The target is a bacterial DUF6972 domain-containing protein.

Target sequence: MSGISRQITLDYRHVAKHLQDTPQMQRLLNRGIAAHVFKDEATMNRVAQAIIENGEFTGIIREYERYGMFFDEPVGYRISPDGSRIPLYYGEIKVNAHDQYHVIPRTRPSEE

Starting nanobody sequence: DVQLQASGGGSVQAGGSLRLSCVASQNISSFYFMGWYRQVPGSQRERVALIWDDKTLYAGSVEGRFTISRDNAKNSIYLQMNNLKPEDSAVYYCRATSRDSYWGQGTQVTVSS

In silico complex, binder last:
């Protein structure tokens, strides 16, 4: 089974912290927390749409439905507080109890 | 088209128990997850309990009192509701989700003081 055909709406509250060079990203780094960010907003939108069409349901974790897929090229980076970065090839959509979603680049599907 | 038939609602006194049932028209292993939601007139429908694979999730207000379960052979899920309180009074809906979401007709639960 794959994809999401029911109507879901973007939760804009989570967009900025998953984009490079935003104040939200910098606040995570200042707190010693690695940031998971897309290359740009266009990539975020393409990844979200690909998952909506073909993503695999991987479970429900911390009250969010999780859907995701691997990509052939990096969609984003994990940026550490020291400025180092690694490429991320997995996109994940999280859907809350109100059918609002956001998308995060990751190394692999979320686990407990 | 998926059909869900919910049953088991009724009236009970506070402290009592009820068991809801929901029968699906197809193999329930084909859904991403199933669950129970409830709605009080004038409010949004709220999530009560979910089940997928061998895992469950409960709303905080019902944890420890309600138990969701699944019987694949009968294409059914259940909600065992114990120690019922007046605030549990609502119409309860069964939901099954795959690419689309499907809802059963509601079953009324009324808990009196």
């Amino acid at each position: 089974m794959s994809g999401i055909s029911r109507q879901i709406t973007l939760d804009y509250r989570h967009v900025a912290k998953h984009l490079q060079d935003t104040p939200q990203m910098q606040r995570l780094l200042n707190r010693g927390i690695a940031a998971h960010v897309f290359k740009d907003e266009a990539t975020m939108n393409r990844v979200a749409q690909a998952i909506i069409e073909n993503g695999e349901f991987t479970g429900i974790i911390r009250e969010y439905e999780r859907y995701g897929m691997f990509f052939d090229e990096p969609v984003g980076y994990r940026i550490s507080p020291d400025g180092s970065r690694i490429p991320l090839y997995y996109g994940e959509i999280k859907v809350n109890a109100h059918d609002q979603y956001h998308v995060i680049p990751r190394t692999r599907p979320s686990e407990e | 088209d998926v059909q869900l038939q919910a049953s088991g609602g009724g009236s009970v006194q506070a402290g009592g128990s009820l068991r809801l049932s929901c029968v699906a028209s197809q193999n329930i292993s084909s859904f991403y997850f199933m669950g129970w939601y409830r709605q009080v007139p004038g409010s949004q429908r709220e999530r009560v309990a979910l089940i997928w694979d061998d895992k469950t999730l409960y709303a905080g207000s019902v944890e420890g009192r309600f138990t969701i379960s699944r019987d694949n052979a009968k294409n059914s899920i259940y909600l065992q509701m114990n120690n019922l309180k007046p605030e549990d009074s609502a119409v309860y809906y069964c939901r099954a989700t795959s690419r689309d979401s499907y809802w059963g007709q509601g079953t009324q639960v009324t808990v009196s003081s």

All structures and binding outcomes here are computer predictions, not measurements.

Trial 1 makes Arg99Tyr in the binder's CDR3 (numbering is sequential along each chain). Arg99 lies against target Ser2 and Gly3, hydrogen-bonds to Ser5 and the backbones of Ser2 and Glu53, and pairs its own backbone with those of Ser5 and Arg6. Bearing this mutation, the binder is predicted to bind far less strongly than the starting design, which remains the reference. No reliable pose emerges, perhaps because a rigid ring cannot reproduce arginine's far-reaching hydrogen bonds.

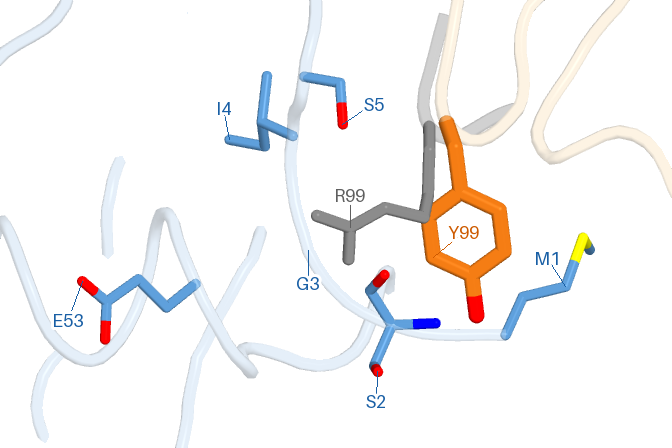
Arg99Tyr is overlaid on the reference pose, with the old side chain gray, the new one orange, and target residues, including Ser2, Ser5 and Glu53, blue. Throughout, dashed lines are the polar contacts of just the one model drawn; the text goes by what most predictions agree on, which may be fewer bonds.

Trial 2, Arg99Gly, removes the same side chain from beside the target's N-terminus and Glu53. The nanobody becomes a much weaker binder in the prediction. Its placement is uncertain, suggesting that backbone pairing alone cannot hold this loop.

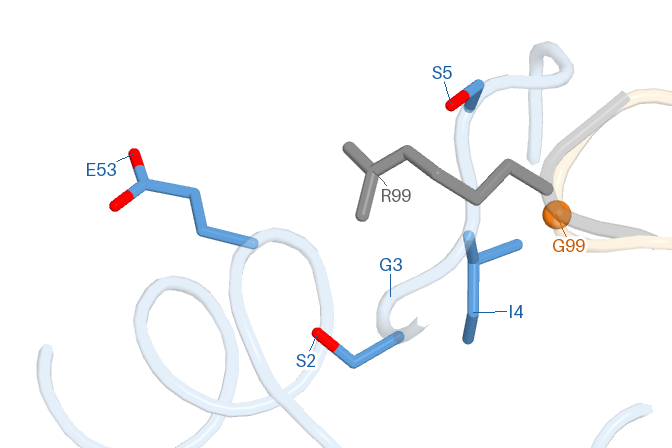
Arg99Gly is shown with target Ser2 through Ser5 and Glu53.

Trial 3 introduces Phe33Ile in CDR1, where the ring rests on target Phe57, Ile60 and Glu65. The modelled complex is far weaker and has no dependable geometry. Isoleucine is also hydrophobic, but probably cannot cover this patch as a flat ring does.

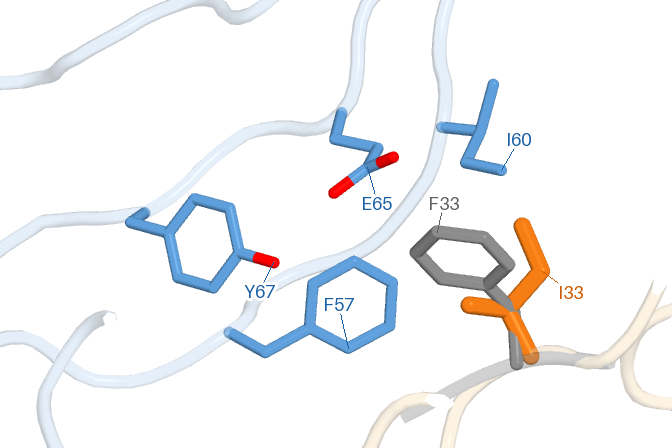
Phe33Ile is shown with target Phe57, Ile60, Glu65 and Tyr67.

Trial 4 combines Ser29Phe in CDR1 with Trp52Ile in CDR2. Ser29 has no lasting target contact, while Trp52 sits against target Phe57 and Ile60. Applied to the reference, the pair strongly disfavors predicted binding. No clear pose results, and the effects of the two mutations cannot be separated.

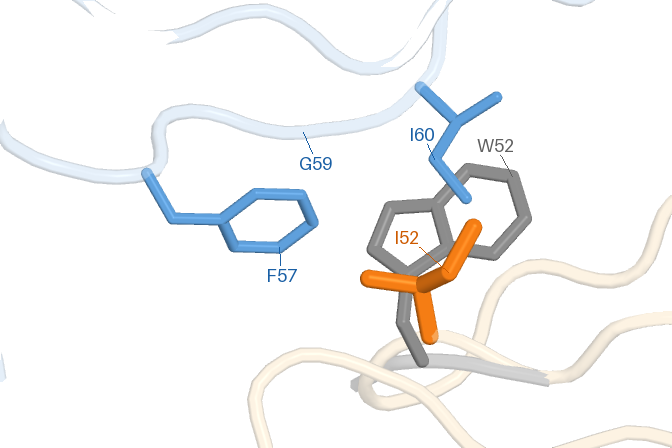
Trp52Ile is overlaid on the reference pose beside target Phe57, Gly59 and Ile60.

Trial 5 pairs Asp53Glu in CDR2 with Asp100Asn in CDR3. Asp53 makes no consistent contact, and Asp100 only grazes target Ser5 and Arg6. Together they shift computed binding favorably, and both enter the reference. The new residues' contacts are unchanged and do not explain the gain, which cannot be assigned to either alone.

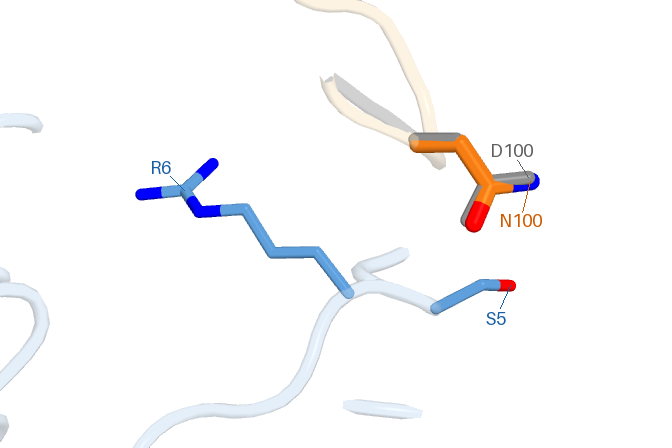
Asp100Asn is shown with target Ser5 and Arg6.

Trial 6 makes Leu57Tyr in CDR2, where leucine touches target Glu63. With this mutation, the binder is predicted to bind more strongly, and it becomes the reference. Tyr57 keeps that contact and also reaches target Ile60, so the larger ring plausibly extends the packed surface. Elsewhere, binder Trp52 gains contact with target Gly59, binder Gln44 meets target His98, and binder Arg47 moves its salt bridge from target Glu63 to Glu65.

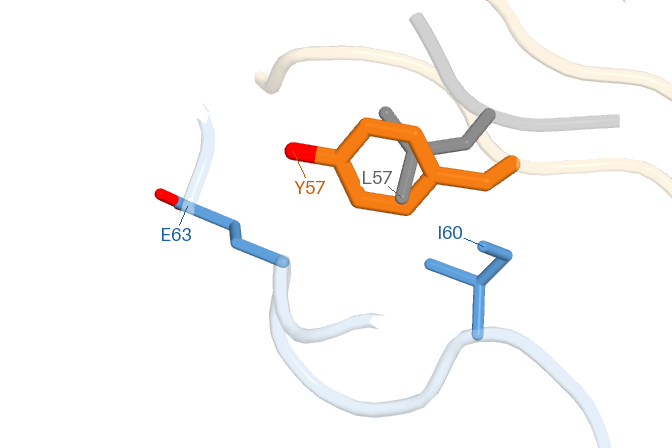
Leu57Tyr is shown with target Ile60 and Glu63.

Trial 7 introduces Tyr32Arg in CDR1. In the reference, Tyr32 nestles against target Met1, Ser2, Phe57 and Tyr67 and hydrogen-bonds to the backbones of Ser2 and Gly3. The result is expected to be a far weaker binder. Arg32 still touches both target rings and bonds to the backbones of Met1 and Gly3, but no longer packs against Met1 or Ser2. Although binder Ser101 picks up target Arg6, binder Trp52 loses target Phe57 and Gly59, and binder Arg95 loses a salt bridge to target Glu65. A flexible, charged side chain here seems to unsettle neighbouring contacts.

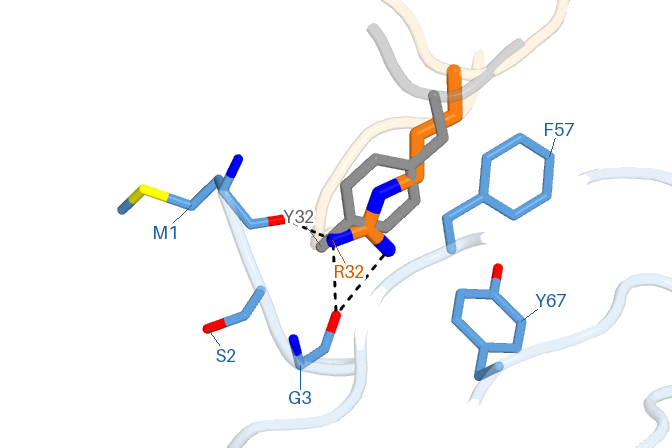
Tyr32Arg is shown with target Met1 through Gly3, Phe57 and Tyr67.

Trial 8, Trp52Ser, replaces the CDR2 ring that covers target Phe57, Gly59 and Ile60. The predicted complex is much weaker, with no settled arrangement. Serine is probably too small and polar to cover this nonpolar stretch of strand.

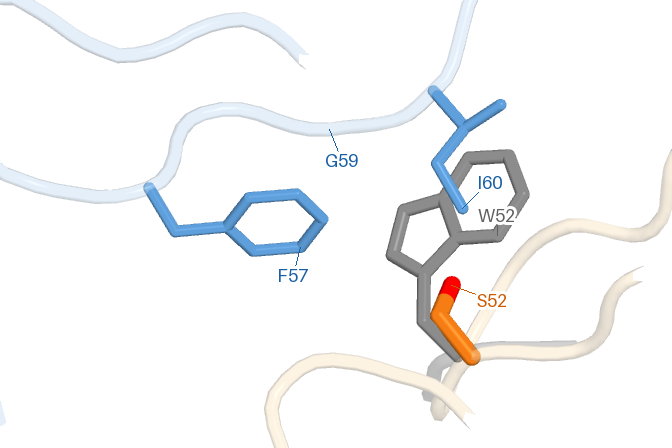
Trp52Ser is shown with target Phe57, Gly59 and Ile60.

Trial 9 makes Ser29Leu, at a CDR1 position with no stable target contact. In the reference, it heavily disfavors computed binding and leaves no trustworthy pose. Contacts do not explain this, though a small polar residue may help the loop keep its shape.

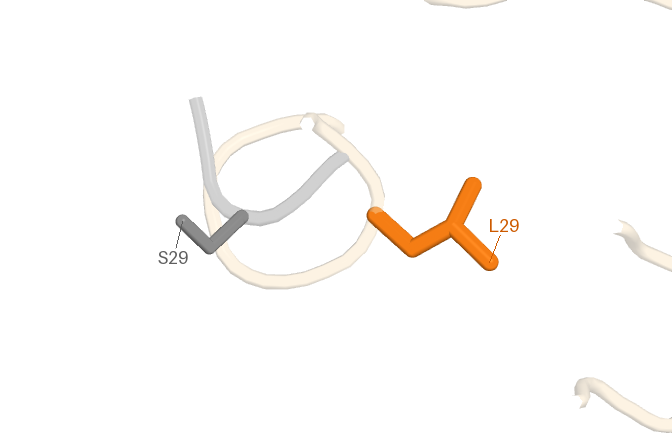
Ser29Leu is shown with no target residue near enough to draw.

Trial 10, Phe31Tyr, adds a hydroxyl to another CDR1 residue that lacks a regular partner on the target. It shifts predicted binding sharply for the worse, and the binder cannot be placed reliably. Again the contacts offer no reason, so the effect may be indirect.

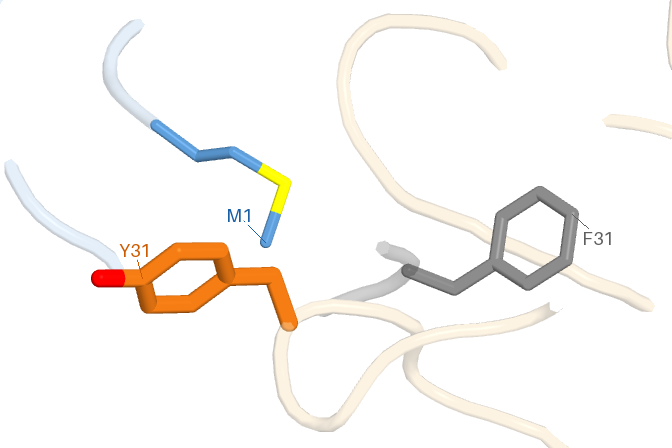
Phe31Tyr is overlaid on the reference pose near target Met1.

Trial 11 introduces Tyr32Val, replacing the binder ring that touches both the target's N-terminus and its Phe57 and Tyr67. Bearing valine, the binder is predicted to bind far less strongly and has no well-defined pose. A short side chain without a hydroxyl presumably cannot span these surfaces or supply the hydrogen bonds.

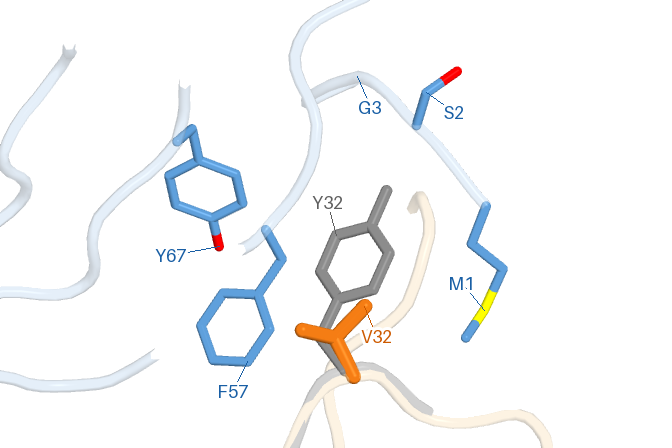
Tyr32Val is overlaid on the reference pose with target Met1 through Gly3, Phe57 and Tyr67.

Trial 12, Tyr32Asn, puts an amide where tyrosine packs against those target rings and bonds to the Ser2 and Gly3 backbones. The nanobody becomes a much weaker binder as modelled, with an uncertain pose. Asparagine can form hydrogen bonds, so the three replacements together suggest that this site needs tyrosine's combination of ring, reach and polar tip.

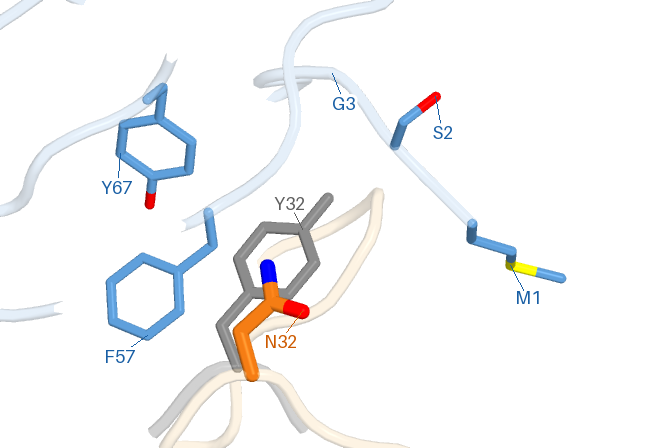
Tyr32Asn is shown with target Met1 through Gly3, Phe57 and Tyr67.

Trial 13 makes Arg95Tyr in CDR3. Arg95 forms salt bridges with target Glu65 and Asp99, but also lies near the positive charge of target Arg6. With tyrosine introduced, the computed complex is far weaker and lacks a convincing pose. The two salt bridges are likely worth more than any relief from repulsion.

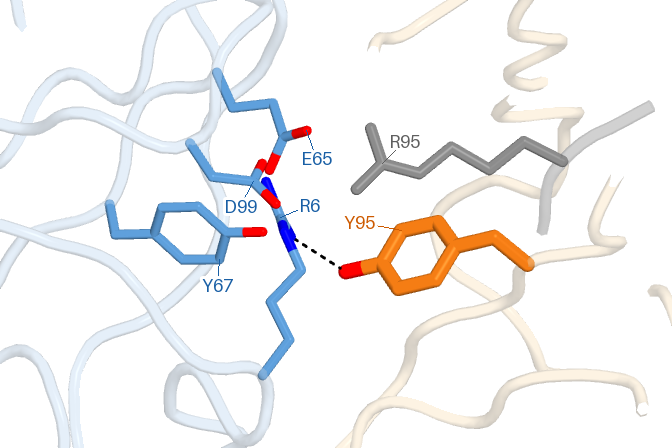
Arg95Tyr is shown with target Arg6, Glu65, Tyr67 and Asp99.

Trial 14, Arg99Val, changes the CDR3 residue that hydrogen-bonds to target Ser2, Ser5, Arg6 and Glu53. Applied to the reference, it strongly disfavors predicted binding and gives no reliable pose. Valine generally suits strand-like backbone pairing, so, as with tyrosine and glycine, the missing arginine side chain is the likely cause.

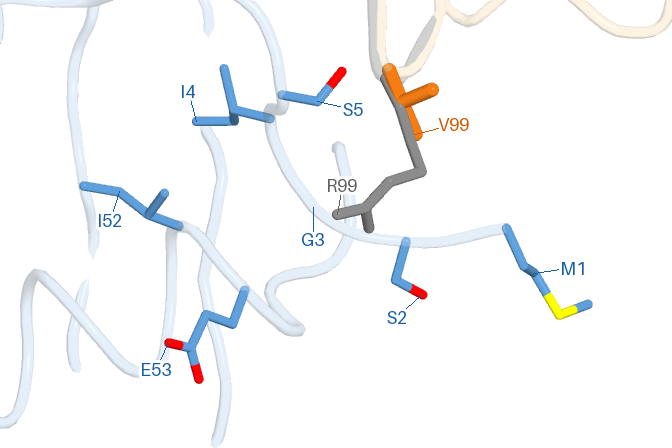
Arg99Val is shown with target Met1 through Ser5, Ile52 and Glu53.

Trial 15 introduces Trp52Tyr in CDR2, exchanging the aromatic group that lies over target Phe57, Gly59 and Ile60. Modelled binding shifts unfavorably, by a large margin. Yet Tyr52 touches all three residues and adds a hydrogen bond to the Ile60 backbone, so the contacts do not account for the loss. Tryptophan's broader ring may simply bury the patch more completely.

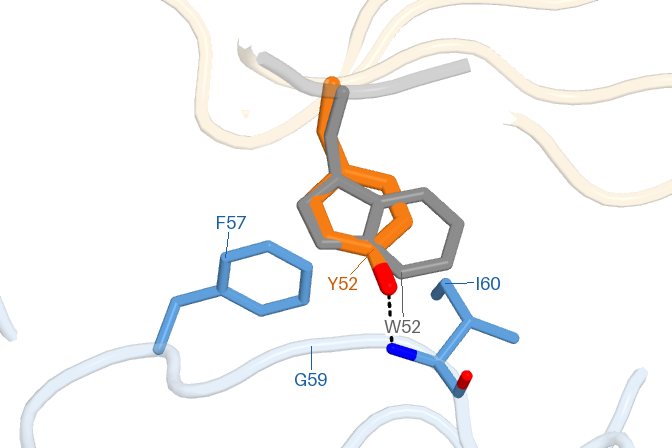
Trp52Tyr is shown with target Phe57, Gly59 and Ile60.

Trial 16 makes Leu50Ile in CDR2, where leucine leans on target Ile60. Bearing this mutation, the binder is predicted to bind more strongly, and it becomes the reference. Ile50 keeps the same contact, while binder Arg47 gains hydrogen bonds to the backbones of target Val95 and Asn96. Moving the side chain's branch point may let the nearby framework fit the target more closely.

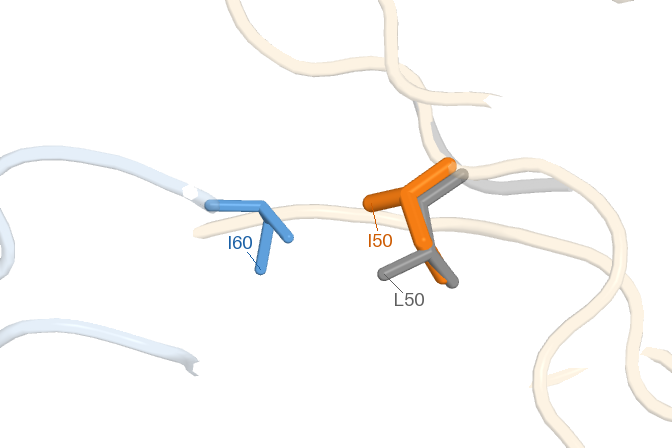
Leu50Ile is shown with target Ile60.

The best design overall carries Leu50Ile, Asp53Glu, Leu57Tyr and Asp100Asn. It is predicted to bind far better than the starting nanobody, and its interface is modelled with confidence.

Final sequence: DVQLQASGGGSVQAGGSLRLSCVASQNISSFYFMGWYRQVPGSQRERVAIIWEDKTYYAGSVEGRFTISRDNAKNSIYLQMNNLKPEDSAVYYCRATSRNSYWGQGTQVTVSS

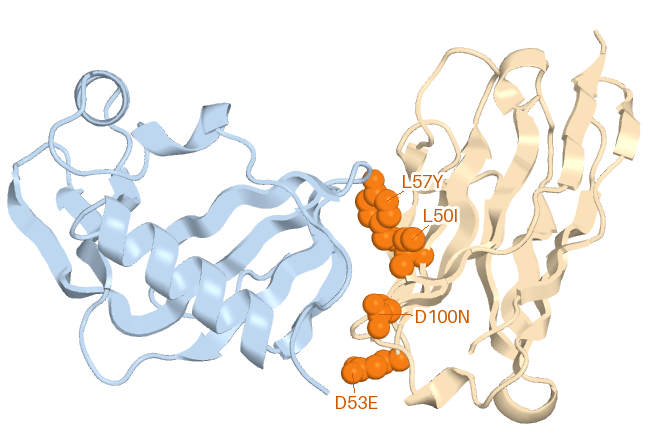
The final complex is shown with the target pale blue, the binder pale orange, and side chains that differ from the start as orange spheres.

Against this target, the predictions favor a binder that covers the patch around target Phe57, Gly59 and Ile60 with closely fitting aromatic and nonpolar side chains: Phe33, Ile50, Trp52 and Tyr57. They also favor binder Tyr32 and Arg99 for holding the target's N-terminal segment, and binder Arg95 for pairing with target Glu65 and Asp99. Framework Arg47 adds a salt bridge and hydrogen bonds, and Gln44 and Arg45 bond to target His98, though none of these three is tested by mutation. Binder Glu53 and Asn100 are supported only as a pair.

The predictions argue against replacing the binder's Tyr32, Arg95 or Arg99, or shrinking Phe33 or Trp52, even to a chemically similar residue. They also favor keeping Ser29 and Phe31, which appear to matter in CDR1 despite having no steady hold on the target.